Researcher: The target is a histidine phosphatase family protein from Lachnospiraceae, possibly just one domain of it: MTGKHRVILIRHVKTEYNETKRISGQADIAILQDTALEFIDDFTGVIYSSPLKRCRQTLEKLCPKLLDSVVYDSRLTERCMGIFEGNKQFEMQQKFPEYFIKGKLNVFKTVPEGEVFSEFYERVYSFYLDRLAKAEKNVLVCAHNQTLKVLKAILFQDEITLDYWDKNNFENGKMYEYYFE

The starting antibody Fv, numbered sequentially along each chain, is: VH: DVQLQESGPSLVKPSQTLSLTCSVTGDSRKGPVWSWIRKFPGNRLEYMGYVLYWGDAKYNPSLKSRISITRDTSKNQYYLDLNSVTTEDTATYYCANLLRNYWGQGTLVTVSA VL: DIVLTQSPATLSVTPGNSVSLSCRASQSVSDLLHWYQQKSHESPRLLIKFAKILESGIPSRFSGSGSGTDFTLSINSVETEDFGMYFCQQLRTMLVTFGGGTKLEIK

The predicted pose of the binder on its target:
Amino acid sequence: MTGKHRVILIRHVKTEYNETKRISGQADIAILQDTALEFIDDFTGVIYSSPLKRCRQTLEKLCPKLLDSVVYDSRLTERCMGIFEGNKQFEMQQKFPEYFIKGKLNVFKTVPEGEVFSEFYERVYSFYLDRLAKAEKNVLVCAHNQTLKVLKAILFQDEITLDYWDKNNFENGKMYEYYFE
Amino acid sequence: DVQLQESGPSLVKPSQTLSLTCSVTGDSRKGPVWSWIRKFPGNRLEYMGYVLYWGDAKYNPSLKSRISITRDTSKNQYYLDLNSVTTEDTATYYCANLLRNYWGQGTLVTVSA
Amino acid sequence: DIVLTQSPATLSVTPGNSVSLSCRASQSVSDLLHWYQQKSHESPRLLIKFAKILESGIPSRFSGSGSGTDFTLSINSVETEDFGMYFCQQLRTMLVTFGGGTKLEIK
């Protein structure tokens, strides 16, 4: 019997790439250190995180007393963006317009050396089945914008369309709380 | 309440393509993964494959050279095409959304000359 | 390529007696295994989720156990409506697989 439980999704704190509008992907960029977060050291439940540096550093600011209990899971890493990583999105749109629709990345296309969207989706889905689908405990998941968009769609059993993708951005360092029965 | 309904021919000749449609009605929440499963006369179940909302599909390796699963999201329909059928393809075919535990009623397809 | 082997293939039982059905996976699926019942002319009916969790509306005489590679479905005091086919299904991968089934029949 599953009881009511809380799922908290948090996108890592802003990095230099976020500030300069560069595509991060799996580049292991540190957070901007002058960012403050309110502590959640009283959180009860399981904390999962992407192993990338910006997520580790976000948790160091968010829940320093709970770090030993964090479960790092590589299925939560950001989508690999291949040759786009480190470059400004505007410049990639100009150079590679076939990957963009109305100024937004077409998530269903695979950039050169990048991760196929369905494979990215499948590893996040695997994480969900393994860790979240039983709905027994409160959880916090620290990860990345694309990862959290996929995870949210899975949690709510929503379809992922270009409209969904455009409308469901996660702000850096913000916690999004959802309740499930 | 969501309903899944399979439709298509009940009889197909050997070497032809078996084509089935799954129509989804009810709850507007569509879900990302839609599957086809078949049950043989000996009561064995075989998972055939799935299609994702954005059109990508994966198939049981035993079928991958013969099978195509596609969709039309504007109609809420999911399609199974199985090429070059033989009498061993005689089965009851189900569409399903397994995560939501939604199953169609099944449709019997007989492959016979 | 995860193969699920169910045993026995057929199990004959007198109503009122208890039975156990086995499902063995070729590699670990953790607890990502479901059990289904299928009666003649019906769609499969989900009984047990994640090896051990009883689906809503399923009688408590059904229970599941196991993890990793060895799983058991138990029916305490079989009733006449319980006869039919039983399948295990792994969901460790999105490309799921089913076991070969166990037919539960009246002795």

Modeller: Every structure and effect here is predicted, and none rests on measured binding.

Researcher: The first trial is heavy R29S. This CDR-H1 arginine only grazes target Phe156, Gln157 and Asp158. Is the variant predicted to bind better?

Modeller: No, comparably, so the starting design remains the template. Serine brushes target Glu159. Heavy Gly31 loses its backbone hydrogen bond to target Gln157, while light Leu32 gains packing on target Asp130, and these may offset each other.

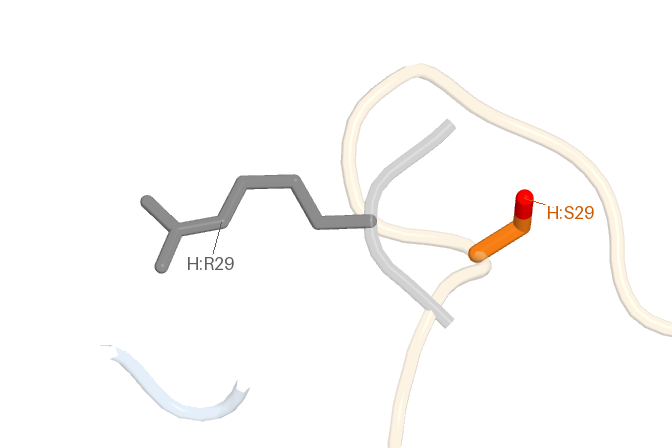
Heavy R29S, with no target residue near enough to draw; close-ups show old side chains in gray, new ones in orange and target residues in blue. The close-ups each come from a single predicted structure, whose polar contacts are dashed; a bond that most other predictions lack is treated as absent in the text.

Researcher: Light Phe50, in CDR-L2, rests against target Ala133 and Lys134. Does F50M improve predicted binding?

Modeller: No, it is a large regression. Methionine keeps only the Lys134 contact, and heavy Trp54 loses its hydrogen bond to target Ser118. A broad, rigid ring probably covers this patch better than a flexible chain.

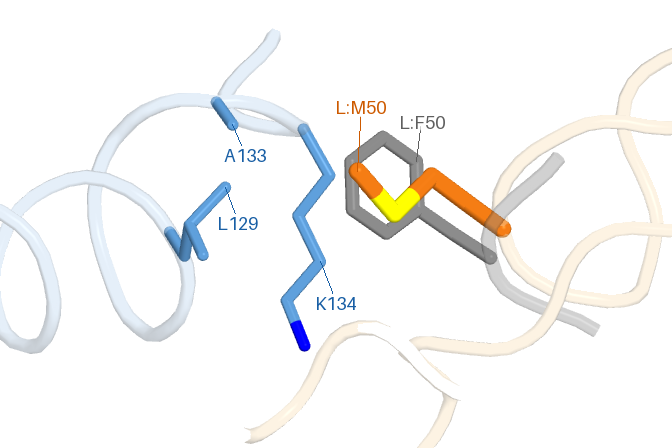
Light F50M beside target Leu129, Ala133 and Lys134.

Researcher: Is light F50R worth pursuing together with heavy P32T, which replaces a CDR-H1 proline lying against target Tyr121?

Modeller: No, predicted binding is far worse, and the complex has no reliable pose. Arginine would bring positive charge near target Lys134, but the effects of the two changes cannot be separated.

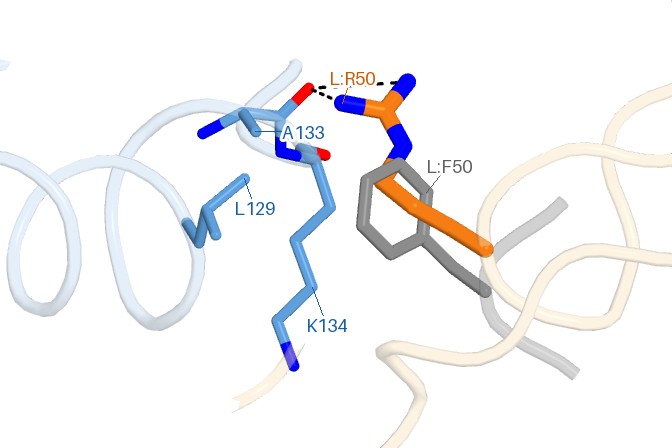
Light F50R with target Leu129, Ala133 and Lys134.

Researcher: Heavy Tyr50, in CDR-H2, hydrogen-bonds to target Glu122. Is Y50K predicted to be the better binder?

Modeller: No, much worse, with no dependable binding arrangement. Lysine could in principle pair with glutamate, but tyrosine's shape and precisely placed hydroxyl may matter more than charge.

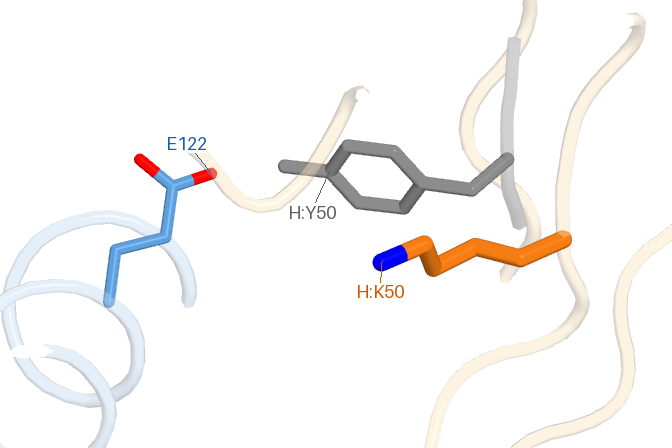
Heavy Y50K near target Glu122.

Researcher: Heavy Leu52 lightly touches target Ser118 and Tyr121, while light Ile53 has no lasting target contact. Do heavy L52A and light I53L together improve the prediction?

Modeller: No, they set it back sharply. Heavy Ala52 loses touch with the target, light Leu53 skims target Met1 and Lys134, and light Asp31 gains packing on that lysine. Alanine may leave CDR-H2 poorly supported, though this pair alone cannot show that.

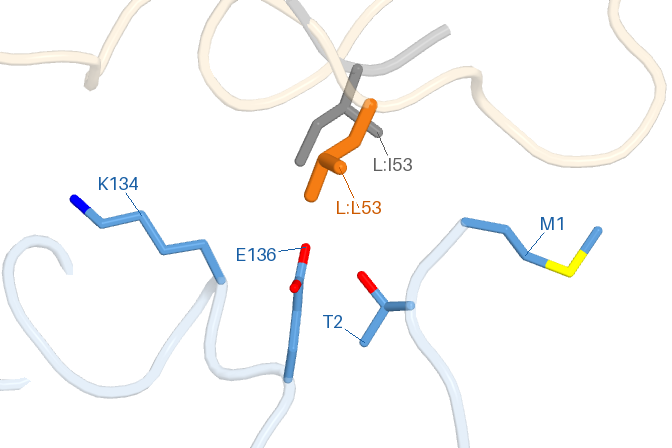
Light I53L with target Met1, Thr2, Lys134 and Glu136.

Researcher: Light Met94, in CDR-L3, nestles against target Tyr121, Glu122 and Tyr125. Is M94T worth pursuing?

Modeller: No, it is expected to bind far worse, and its placement is uncertain. Short, branched threonine probably cannot reproduce methionine's fit against the tyrosines.

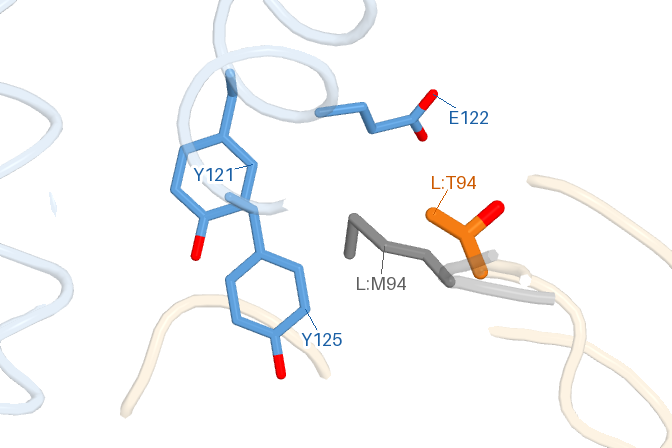
Light M94T beside target Tyr121, Glu122 and Tyr125.

Researcher: Heavy Lys58, in CDR-H2, lies against target Glu122 and forms a salt bridge with it. Is K58Y predicted to do better?

Modeller: No, worse. Tyrosine leans on target Ser118 instead, and light Asp31 gains packing on target Lys134. Neither seems to repay the lost charge pair.

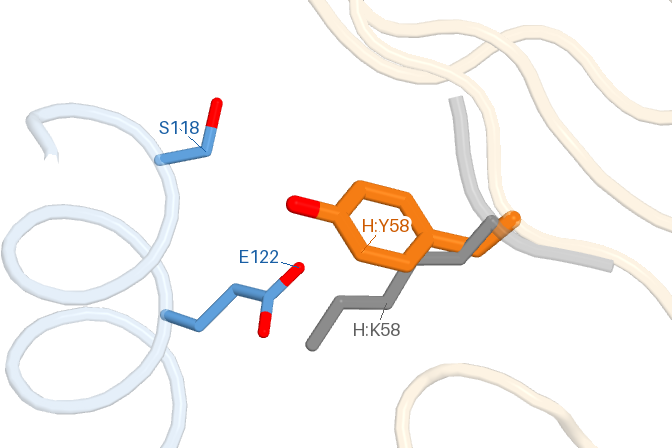
Heavy K58Y with target Ser118 and Glu122.

Researcher: Does light M94W, at the methionine contacting target Tyr121, Glu122 and Tyr125, improve modelled binding?

Modeller: No, it is a severe regression, without a trustworthy pose. Since both smaller and bulkier residues fare badly, the site probably needs a slender, adaptable side chain.

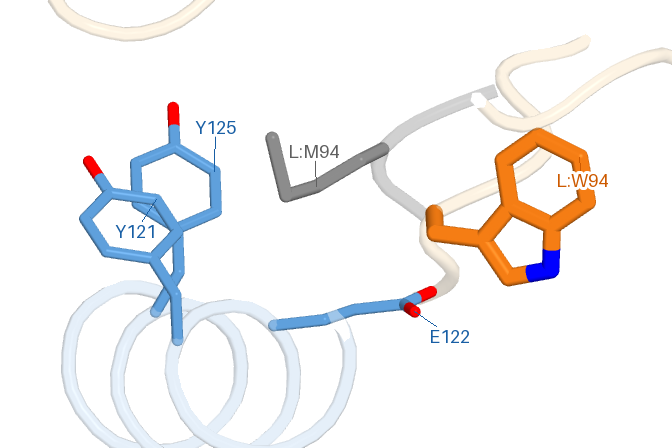
Light M94W near target Tyr121, Glu122 and Tyr125.

Researcher: Is light I53L worth pursuing alone, given that this CDR-L2 isoleucine makes no consistent contact?

Modeller: Not for binding, which is predicted to be essentially unchanged. Leucine just brushes target Lys134. That points to heavy L52A as the likely source of the earlier pair's loss, although it is never tried alone.

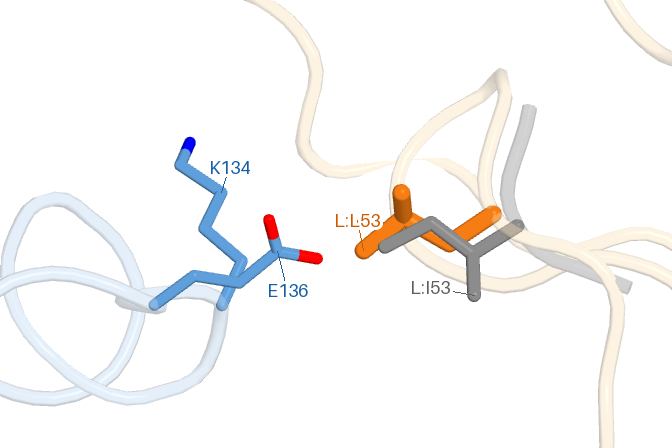
Light I53L with target Lys134 and Glu136.

Researcher: Now take heavy Y50W with heavy Y53L. Heavy Tyr50 bonds to target Glu122, and heavy Tyr53 lies on target Glu159 and Thr161. Is this variant predicted to be better?

Modeller: No, far worse, and no convincing pose emerges. Tryptophan lacks the hydroxyl that meets the glutamate, and leucine offers less flat surface than tyrosine. Either could be responsible.

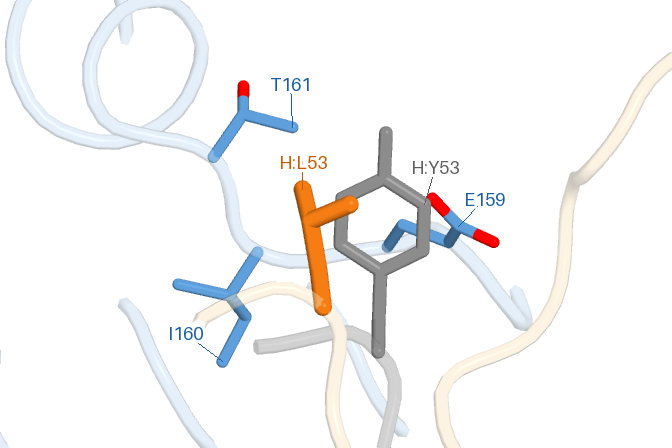
Heavy Y53L beside target Glu159, Ile160 and Thr161.

Researcher: Heavy Leu99, in CDR-H3, sits against target Tyr125. Does L99Q improve predicted binding?

Modeller: Yes, and it becomes the template. Glutamine keeps that packing and adds a hydrogen bond to the same tyrosine, while light Asp31 gains packing on target Lys134. An amide plausibly suits a neighbour that is both aromatic and polar.

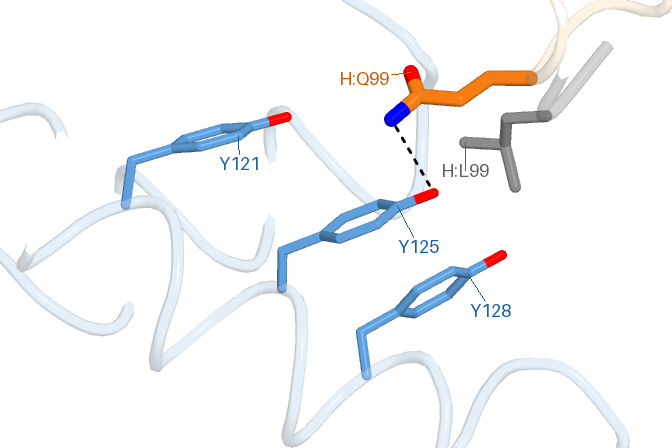
Heavy L99Q with target Tyr121, Tyr125 and Tyr128.

Researcher: Is heavy P32N with light E55Q worth pursuing? The proline contacts target Tyr121, and the CDR-L2 glutamate has no stable partner on the target.

Modeller: Yes, it is predicted to bind better, and both changes join the template. Heavy Asn32 hydrogen-bonds to the backbone of target Asp158 and Ile160 and rests on Glu159. Light Gln55 makes no steady contact, and light Arg92 comes near the like-charged target Arg75. The asparagine's grip on the loop is a plausible explanation, but neither change is isolated.

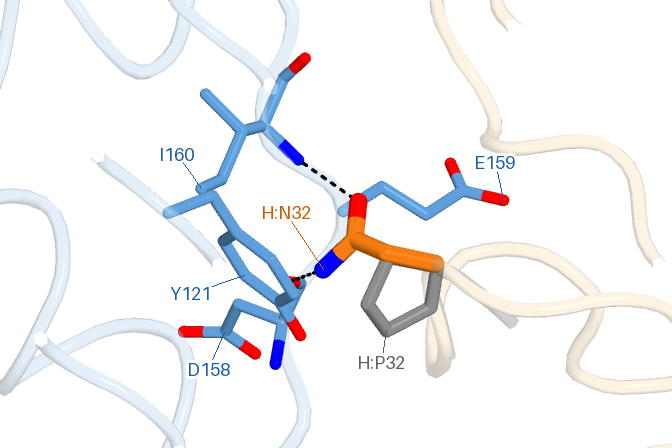
Heavy P32N with target Tyr121, Asp158, Glu159 and Ile160.

Researcher: Heavy Asn101, in CDR-H3, does not regularly reach the target. Is N101D predicted to bind better?

Modeller: No, about equally, so the template stands. Aspartate also stays clear of the target, presumably leaving its charge little to act on.

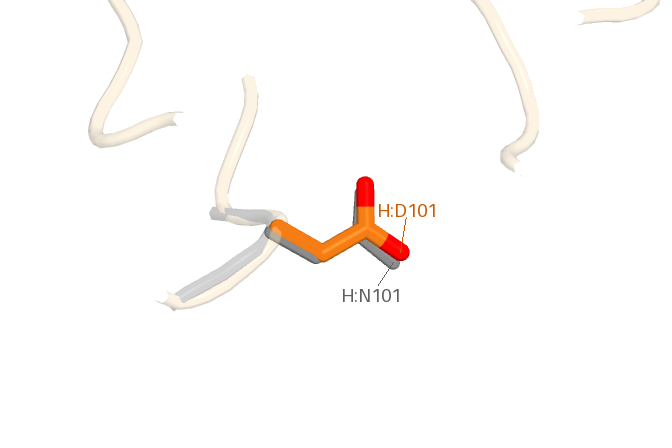
Heavy N101D, with no target residue close enough to show.

Researcher: Heavy Lys58 pairs with target Glu122, and light Phe50 now covers target Leu129, Ala133 and Lys134. Do heavy K58H and light F50I together improve the prediction?

Modeller: No, it regresses. Histidine only grazes Glu122, isoleucine keeps Ala133 and Lys134 but misses Leu129, and light Met94 loses its packing on target Tyr121. Losing either the salt bridge or the ring could explain it, in line with the earlier trials.

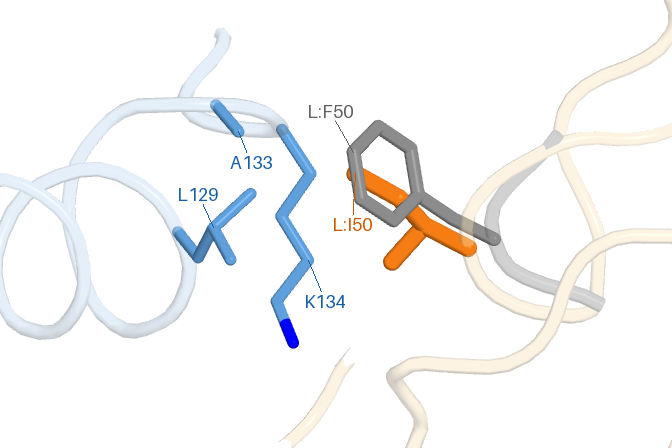
Light F50I beside target Leu129, Ala133 and Lys134.

Researcher: On this template, heavy Arg29 skims target Gln157, Asp158 and Glu159. Is R29S worth pursuing here?

Modeller: Not for binding; the prediction stays about level, and arginine remains. Serine again just brushes target Glu159, suggesting that this position contributes little.

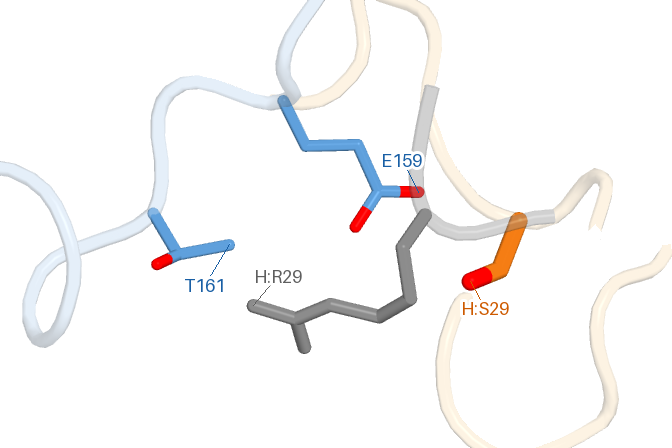
Heavy R29S with target Glu159 and Thr161.

Researcher: Heavy Arg100, in CDR-H3, presses against target Gln157 and hydrogen-bonds to it. Is R100S predicted to be the better binder?

Modeller: Yes, and it becomes the template. Serine keeps a hydrogen bond to Gln157 but gives up the packing. The contacts alone don't explain the gain; perhaps a small, neutral residue is easier to accommodate than a long, charged one.

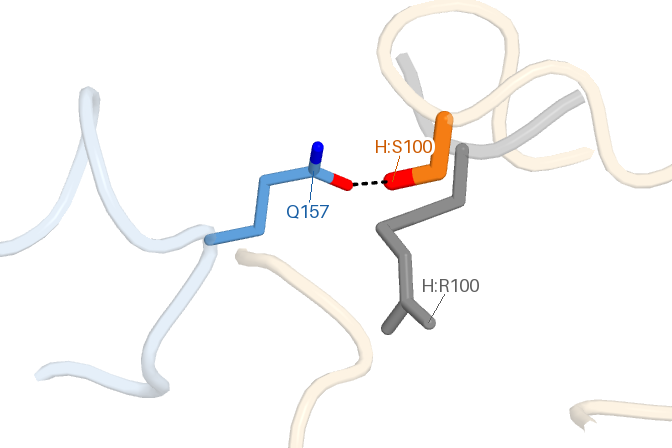
Heavy R100S beside target Gln157.

Researcher: Does heavy S100T, replacing that serine bonded to target Gln157, improve predicted binding?

Modeller: No, it is neither better nor worse, so serine stays. Threonine trades the bond for packing on Gln157. Meanwhile heavy Arg29 gains a hydrogen bond to the target Phe156 backbone, and heavy Gln99 gains one to target Tyr121. Small size may matter more here than the particular bond.

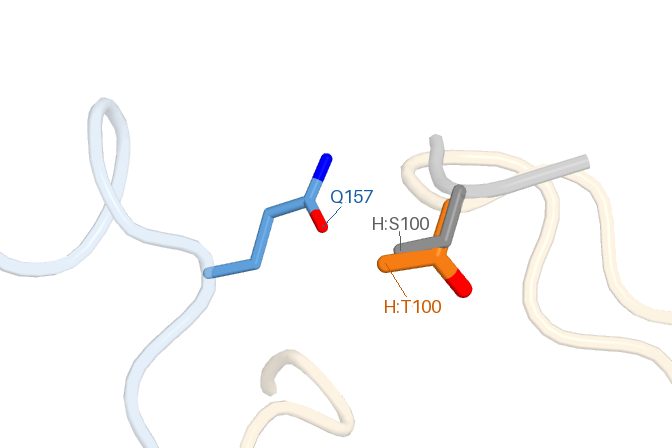
Heavy S100T beside target Gln157.

Researcher: Which design is best overall?

Modeller: The template carrying heavy P32N, L99Q and R100S with light E55Q. It is predicted to bind far better than the start, with a confidently modelled interface. Its sequence is: VH: DVQLQESGPSLVKPSQTLSLTCSVTGDSRKGNVWSWIRKFPGNRLEYMGYVLYWGDAKYNPSLKSRISITRDTSKNQYYLDLNSVTTEDTATYYCANLQSNYWGQGTLVTVSA VL: DIVLTQSPATLSVTPGNSVSLSCRASQSVSDLLHWYQQKSHESPRLLIKFAKILQSGIPSRFSGSGSGTDFTLSINSVETEDFGMYFCQQLRTMLVTFGGGTKLEIK

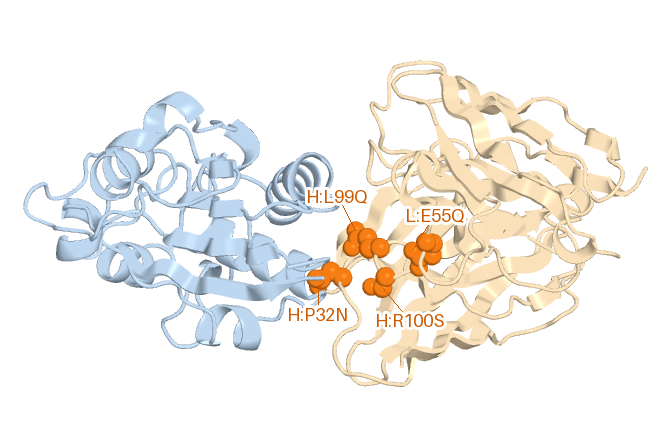
The final complex, with the target in pale blue, the binder in pale orange and side chains differing from the start as orange spheres.

Researcher: What does this target want from a binder?

Modeller: Along the target helix from Phe117 to Tyr125, the predictions favor heavy Tyr50 and a positive heavy Lys58 meeting Glu122, and flexible light Met94 against the tyrosines. Heavy Leu52 appears worth keeping. Heavy Trp54, never varied, provides a broad aromatic contact with target Phe108, Phe117, Tyr121 and Ile160.

Around target Leu129, Ala133 and Lys134, they favor the ring of light Phe50. Light Leu32 and Leu91 add hydrophobic packing, and light Asp31 forms a salt bridge to the lysine.

At the target loop from Gln157 to Thr161, they favor small polar residues: serine or threonine at heavy 100 and probably asparagine at heavy 32, alongside backbone bonds from heavy Lys30 and Gly31 and packing by heavy Tyr53. Glutamine is preferred to leucine at heavy 99, though its contact with target Tyr125 is not evident in the final model.

Heavy 29, heavy 101 and light 53 tolerate the changes tried. The predictions argue against removing the partners of target Glu122, replacing the light Phe50 ring, or swapping light Met94 for something short or bulky.